A helical minibinder against a Caudoviricetes protease

A methionine near the start of a helix stood out on the target, a protease from Caudoviricetes, offering a flexible, nonpolar side chain to its partner. Further along that helix lay a phenylalanine, a glycine and more methionines. The structures and outcomes described here were all computed, and none was measured.

Target sequence, possibly a single domain: MTTMPEHDPYEREDHTTQAKAEVEKAFRYKIADLKWLMQQKRGRRVVWRLLEDAGVYRLSYAPDAPNVPMATAFAEGQRNMGLMLTALLMEHCSEDYARMIQDKADGN

Starting binder, 81 residues in three helices: GLEDILRKYRELFGKFKEAGGIPMSKKETRELSKEMLKETDALYEDVKEFLKENPDNKIGRNIAASLQKIRKILRDAASAN

Computed backbone of the complex, before any changes:
């Protein structure tokens, strides 16, 4: 009769190291996908729309809301998610980000 | 950690969304703003502590900047007559 070890410390260490590696791999894929998208004019249009809808290019003040301070705080949080995307674009896609801005200035 | 901060940030965000759709008196808005300010300040302290250990974390820095803007909105609302 063969008994298996109840616990394998090496397996736990491998899972922790593998989890870190999977997070890093997922981030690299995210950045690569973002670069691919930004290289295309249609991709830059999609990203612009997402940033615009998040409120990156407007004030968060919501004067027509039923509760203005709370609605303004919500809009600022929403805008902040768009600012996170903007930071990734400026860091990893800076030339295509500049092209996106120029496209909109030119009416595209 | 960052996971706890993100969870608390989303919860705070949800409260702002709900409250933004509810008409309230000036007094009720001041009182809610004071309550939300306390919650926002507590989260901001958590983010500052996280950033001591992770100073280059862009998500943490972004959340800290957002919370500072929200704190100003809430302080102004808590002081309104």
């Amino acid at each position: 009769m063969t008994t298996m070890p109840e616990h394998d410390p090496y397996e736990r260490e491998d899972h922790t190291t593998q989890a870190k590696a999977e997070v890093e791999k997922a981030f690299r894929y995210k950045i690569a996908d973002l670069k691919w998208l930004m290289q295309q004019k249609r991709g830059r249009r999609v990203v612009w729309r997402l940033l615009e809808d998040a409120g990156v290019y407007r004030l968060s003040y919501a004067p027509d809301a039923p509760n203005v301070p709370m609605a303004t705080a919500f809009a600022e949080g929403q805008r902040n998610m768009g600012l996170m995307l903007t930071a990734l674009l400026m860091e990893h896609c800076s030339e295509d980000y500049a092209r996106m801005i120029q496209d909109k200035a030119d009416g595209n | 950690g960052l996971e706890d901060i993100l969870r608390k940030y989303r919860e705070l965000f949800g409260k702002f969304k709900e409250a933004g759709g509810i008409p309230m008196s000036k007094k009720e808005t001041r009182e809610l703003s004071k309550e939300m300010l306390k919650e926002t300040d507590a989260l901001y302290e958590d983010v500052k502590e996280f950033l001591k250990e992770n100073p280059d974390n862009k998500i943490g820095r972004n959340i800290a900047a957002s919370l500072q803007k929200i704190r100003k909105i809430l302080r102004d609302a808590a002081s309104a007559n």

The binder's first helix faced the target's Met70, Phe74 and Gly77, while its third ran from the target's Met84 to Pro69. Each round altered the binder and was compared with the reference, the best design up to that point.

In round one, Ala19Leu/Leu32Glu left predicted binding about unchanged. Both positions, in the first and second helices, still touched the target's Met70, although binder Thr29 lost its hydrogen bond to the target's Asn67. The starting design remained the reference.

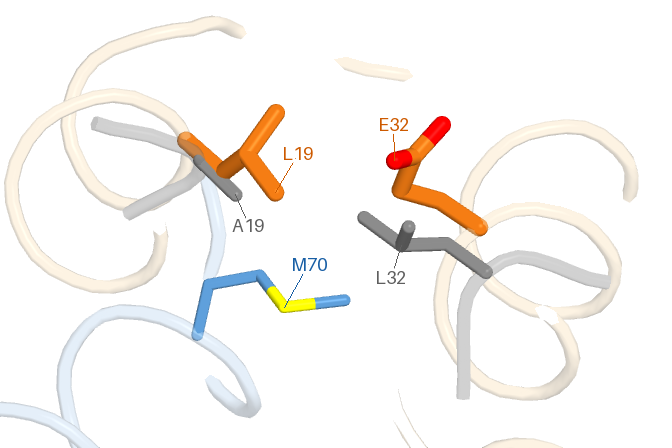
Ala19Leu/Leu32Glu beside Met70, with old side chains in gray, new ones in orange and target residues in blue. Here and below, any dashes link polar atoms that lie close in one sampled model; the text counts only contacts that most of the models share.

Phe16His/Ile59Val scored below the reference and was set aside. Phe16 had covered the target's Met70, Ala73 and Phe74, and Ile59 had rested on its Met84. The variant could not be placed reliably. Polar histidine may suit that nonpolar patch poorly, but this round could not separate the substitutions.

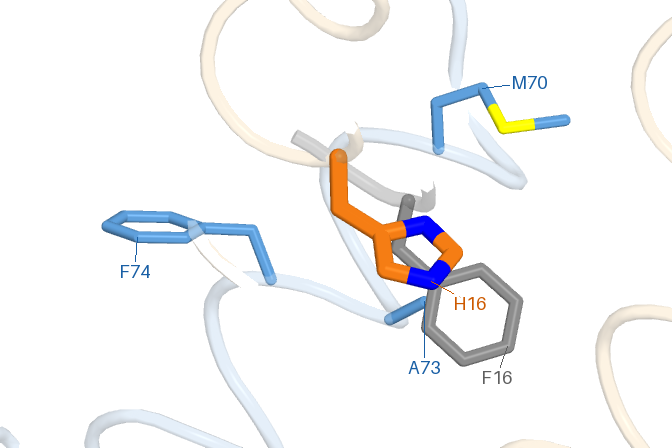
Phe16His with the target's Met70, Ala73 and Phe74.

Tyr9Ala/Leu32Ile was predicted to weaken binding and was not kept. Isoleucine maintained the contact with the target's Met70, whereas alanine gave up the tyrosine's slight touch on its Gly77 and Asn80. Binder Asn62 also lost its hydrogen bond to that asparagine, so the tyrosine may have supported neighbouring contacts.

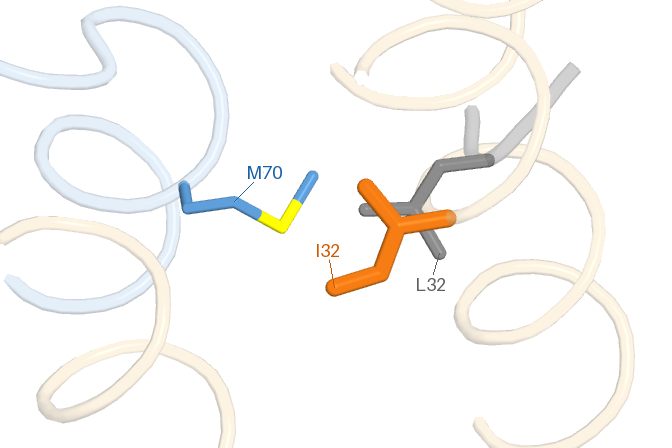
Leu32Ile next to the target's Met70.

With Asn62Met/Ser66Val, the modelled interaction got stronger, and this pair in the third helix entered the reference. Asn62 had hydrogen-bonded to the target's Asn80 and touched its Met84. Methionine retained the Met84 contact, bonded to Asn80 through the backbone and reached Leu83 as well. Valine added the target's Glu76 to the serine's contact with Asn80. Binder Tyr9 also settled against the target's Gly77 and Met81, hydrogen-bonding to the glycine's backbone. Burying more nonpolar surface plausibly helped, though neither substitution was tested alone.

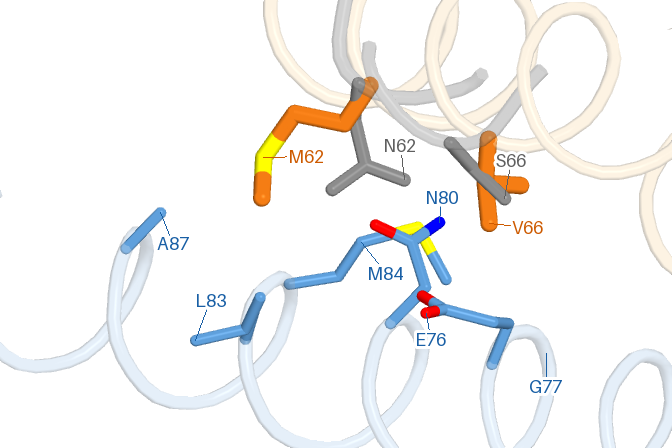
Asn62Met/Ser66Val among the target's Glu76, Asn80, Leu83 and Met84.

Phe13Ser/Thr29Asn came out far behind in the prediction and was dropped. Phe13 had lain across the target's Phe74, Gly77 and Gln78, while Thr29 had hydrogen-bonded to its Asn67. No dependable binding mode emerged. A small, polar serine could hardly replace the ring's cover, although the second substitution may have contributed.

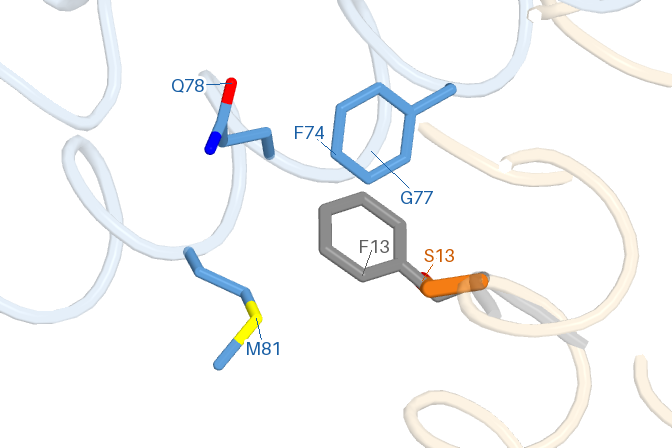
Phe13Ser laid onto the earlier design's pose, near the target's Phe74, Gly77, Gln78 and Met81.

Phe13Leu was predicted to strengthen binding and was carried forward. Leucine held on to the target's Phe74 and Gly77 and exchanged Gln78 for Met81, which binder Arg10 now touched too. Glycine leaves a shallow hollow on a helix, and the branched leucine may have fitted it better than a flat ring.

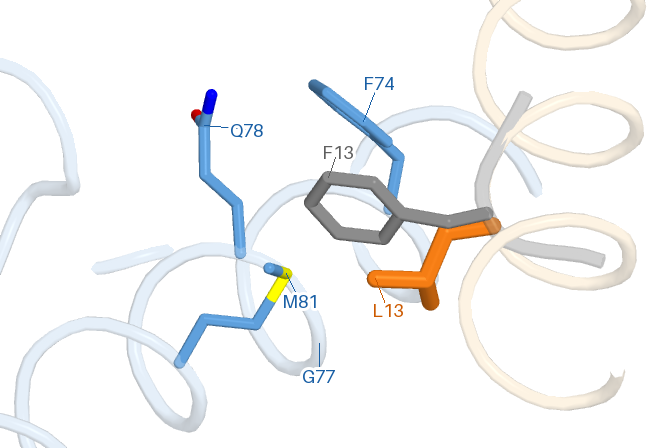
Phe13Leu with the target's Phe74, Gly77, Gln78 and Met81.

At the same position, Leu13Lys scored far below the new reference, so leucine stayed. The model no longer settled on a trustworthy pose. Lysine would bring a charge between the target's Phe74, Gly77 and Met81, where nothing could readily compensate for its loss of water.

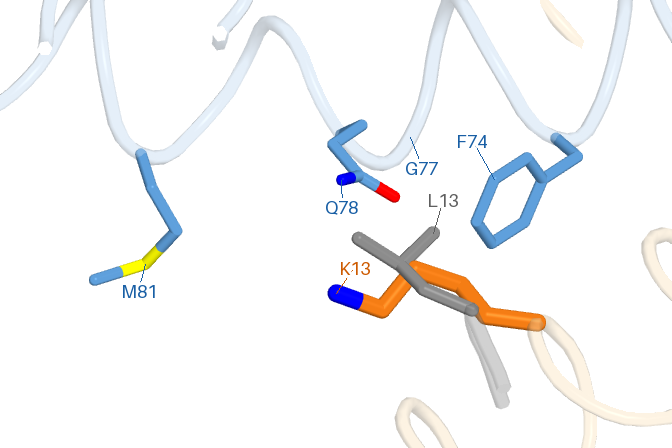
Leu13Lys facing the target's Phe74, Gly77 and Met81.

Leu32Met/Leu74Glu was predicted to be harmless but no advance, and the reference stood. Both leucines had touched the target's Met70. Methionine still did, while glutamate made no lasting contact, and binder Glu3 gained a salt bridge to the target's Lys30. Either Leu74 mattered little or the changes offset one another.

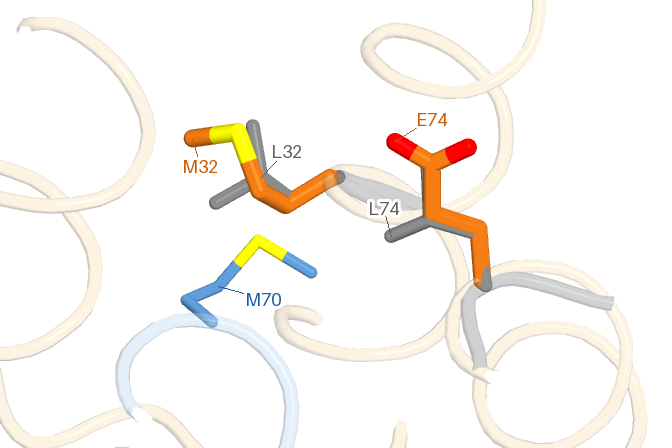
Leu32Met/Leu74Glu around the target's Met70.

Gly21Pro/Lys58Arg came out level in the prediction and was not adopted. Loop position 21 only grazed the target's Pro66 with either residue. Arginine traded the lysine's contact with the target's Ala87 for a salt bridge to its Glu91, while binder Thr29 and Leu74 lost contacts. An exposed ion pair competes with water, which may explain the lack of gain.

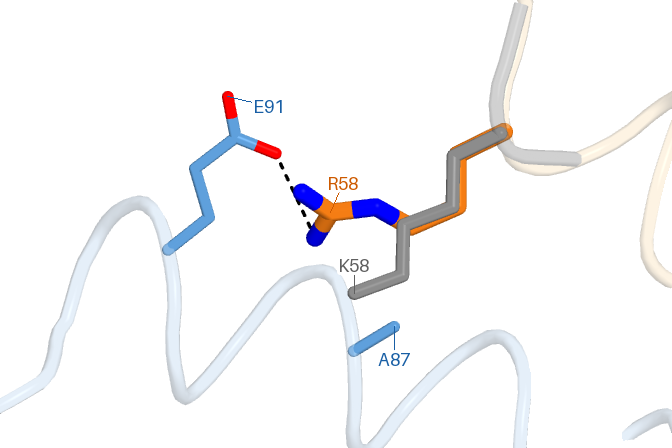
Lys58Arg near the target's Ala87 and Glu91.

Leu32Phe made no real difference to predicted binding, and leucine was retained. The ring met the target's Met70 just as leucine had, finding no new partner for its extra bulk.

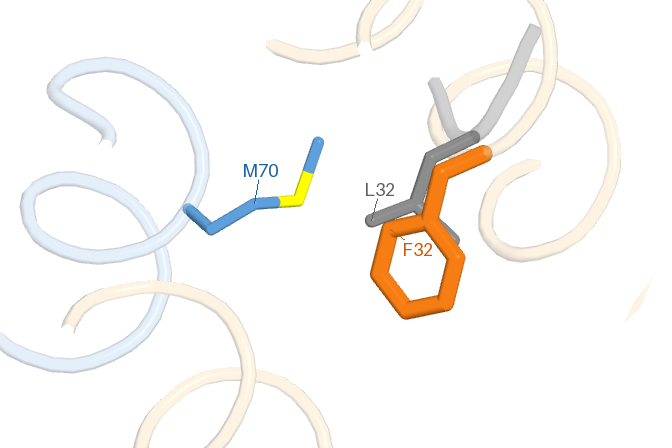
Leu32Phe beside the target's Met70.

The modelled interaction got weaker with Tyr9His, which was discarded. Tyrosine had hydrogen-bonded to the target's Asn80 and the backbone of Gly77, while leaning on Gly77 and Met81. Histidine merely brushed the glycine. Like alanine earlier, it was probably too short to span this stretch.

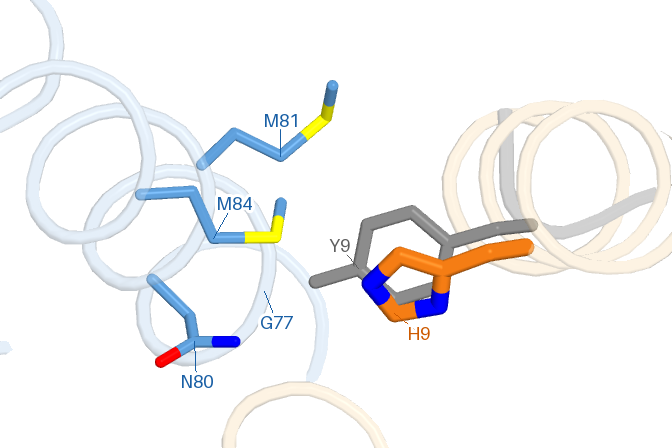
Tyr9His with the target's Gly77, Asn80, Met81 and Met84.

Leu32Ile, now alone, scored alongside the reference and did not replace it. Contact with the target's Met70 persisted. This pointed to Tyr9Ala as the likely cause of the loss in round three, although the surrounding sequence had since changed.

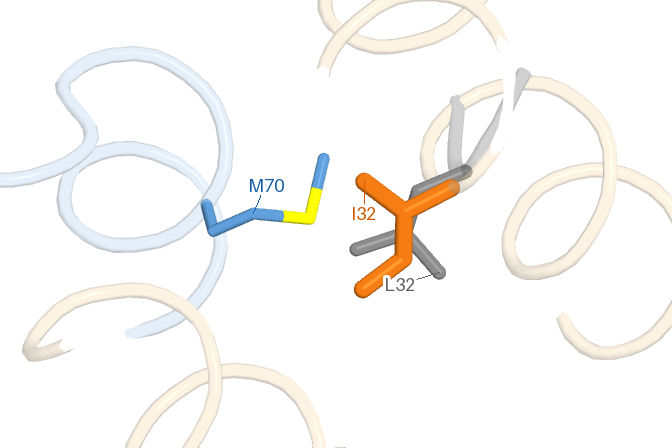
Leu32Ile against the target's Met70.

Lys17His/Ile59Val was predicted to be neutral, leaving the reference in place. Histidine took over the lysine's contact with the target's Phe74, and the shorter valine still reached its Met84. This tolerance of valine cast further suspicion on Phe16His in round two.

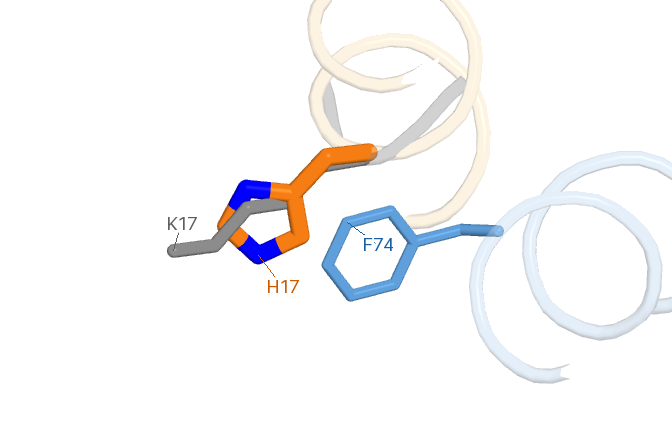
Lys17His next to the target's Phe74.

Gly20Ile/Thr29Glu came out ahead in the prediction and became the reference. At the end of the first helix, glycine had offered only a backbone hydrogen bond to the target's Asn67. Isoleucine preserved it and added contacts with the target's Met70, Ala71 and Phe74. Glutamate lay against the target's Pro69 in place of the threonine's bond to Asn67, and binder Pro23 and Leu74 lost their contacts. Filling vacant nonpolar space was a likely source of the gain, but the pair was never separated.

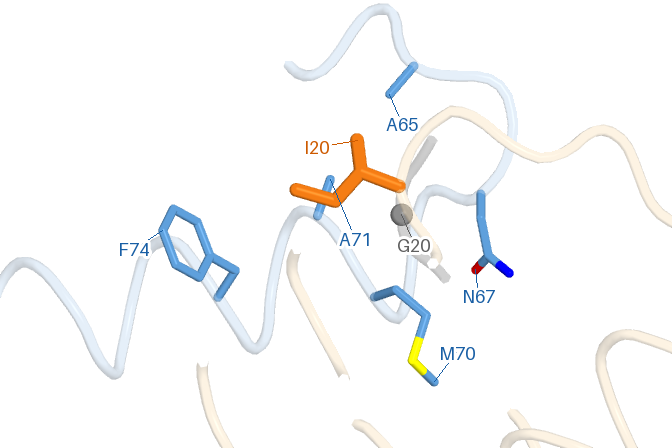
Gly20Ile among the target's Asn67, Met70, Ala71 and Phe74.

Leu13Met/Gly21Lys was predicted to be harmful and went no further. Methionine kept the target's Phe74 and Gly77 but missed Met81, and lysine lost the glycine's faint touch on the target's Pro66. The backbone bond from binder Ile20 to the target's Asn67 also disappeared. A poorer fit at 13 or a shifted loop could have been responsible.

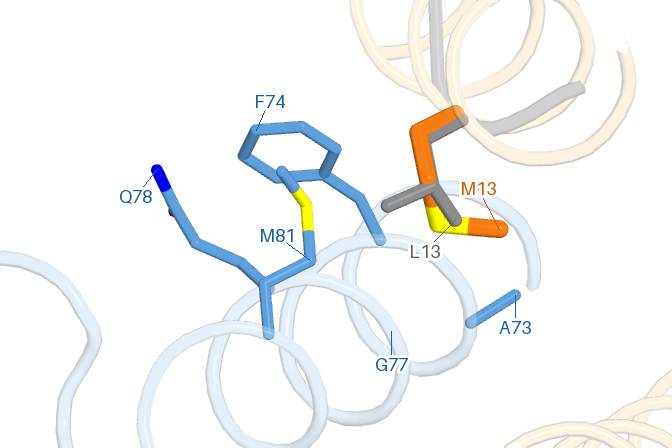
Leu13Met with the target's Phe74, Gly77 and Met81.

Ile70Gly greatly weakened the modelled interaction and was rejected. This isoleucine in the binder's third helix had covered the target's Ala73, which glycine could not reach. Binder Tyr9 lost its packing against the target's Gly77, and Ile20 its backbone bond. Glycine probably both left a cavity and loosened the helix.

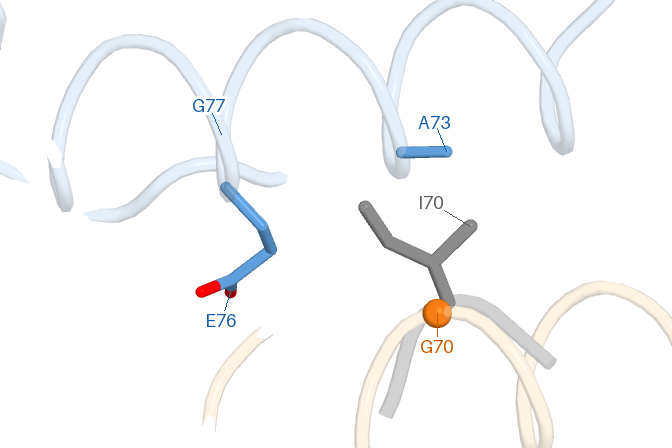
Ile70Gly opposite the target's Ala73, Glu76 and Gly77.

For Leu32His/Ile73Val, predicted binding held steady, as did the reference. Histidine still touched the target's Met70, and valine still met its Pro69 and Thr72. Both positions seemed to lie at the rim, where exact shape matters less.

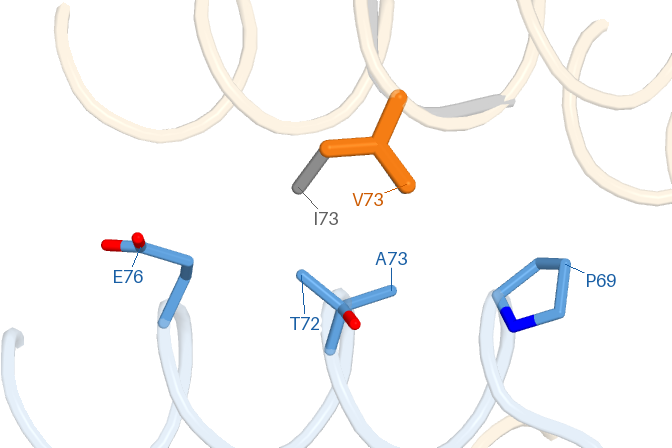
Ile73Val near the target's Pro69 and Thr72.

Met62Leu/Val66Ser scored below the reference and was not retained. Leucine reproduced the methionine's contacts with the target's Asn80, Leu83 and Met84, but serine lost the valine's contact with its Glu76. Binder Tyr9 also came away from the target's Gly77, and Ile20 from its Met70. This partly reversed round four and suggested a role for valine, without isolating it.

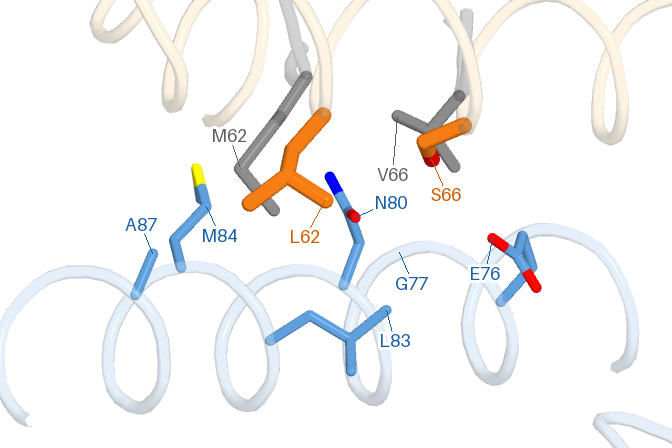
Met62Leu/Val66Ser among the target's Glu76, Asn80, Leu83 and Met84.

The best design overall came from round fourteen. It carried Phe13Leu/Gly20Ile/Thr29Glu/Asn62Met/Ser66Val and scored far above the start in predicted binding, with a confidently modelled interface.

Final binder: GLEDILRKYRELLGKFKEAIGIPMSKKEERELSKEMLKETDALYEDVKEFLKENPDNKIGRMIAAVLQKIRKILRDAASAN

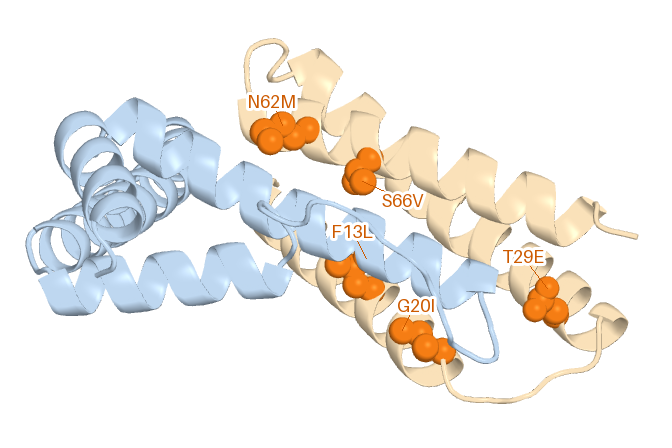
The final complex, with the target in pale blue, the binder in pale orange and the side chains that differ from the start as orange spheres.

The predictions favored continuous nonpolar cover along the target helix from Met70 to Met84. In the binder's first helix, they favored tyrosine at 9 to reach the target's Gly77 backbone, leucine at 13 between its Phe74 and Met81, and phenylalanine at 16 over its Met70, Ala73 and Phe74. Isoleucine at 20, introduced with glutamate at 29, extended that cover while keeping the backbone bond to the target's Asn67. In the third helix, they favored methionine at 62 together with valine at 66 around the target's Asn80, and isoleucine at 70 over its Ala73.

Binder position 32 accepted varied side chains, and modest changes at 17, 58, 59 and 73 made little predicted difference in the pairs tried. The models argued against charge or small polar residues at 13, shorter side chains at 9, glycine at 70 and probably histidine at 16. Designs that gained salt bridges at the edge showed no predicted advantage.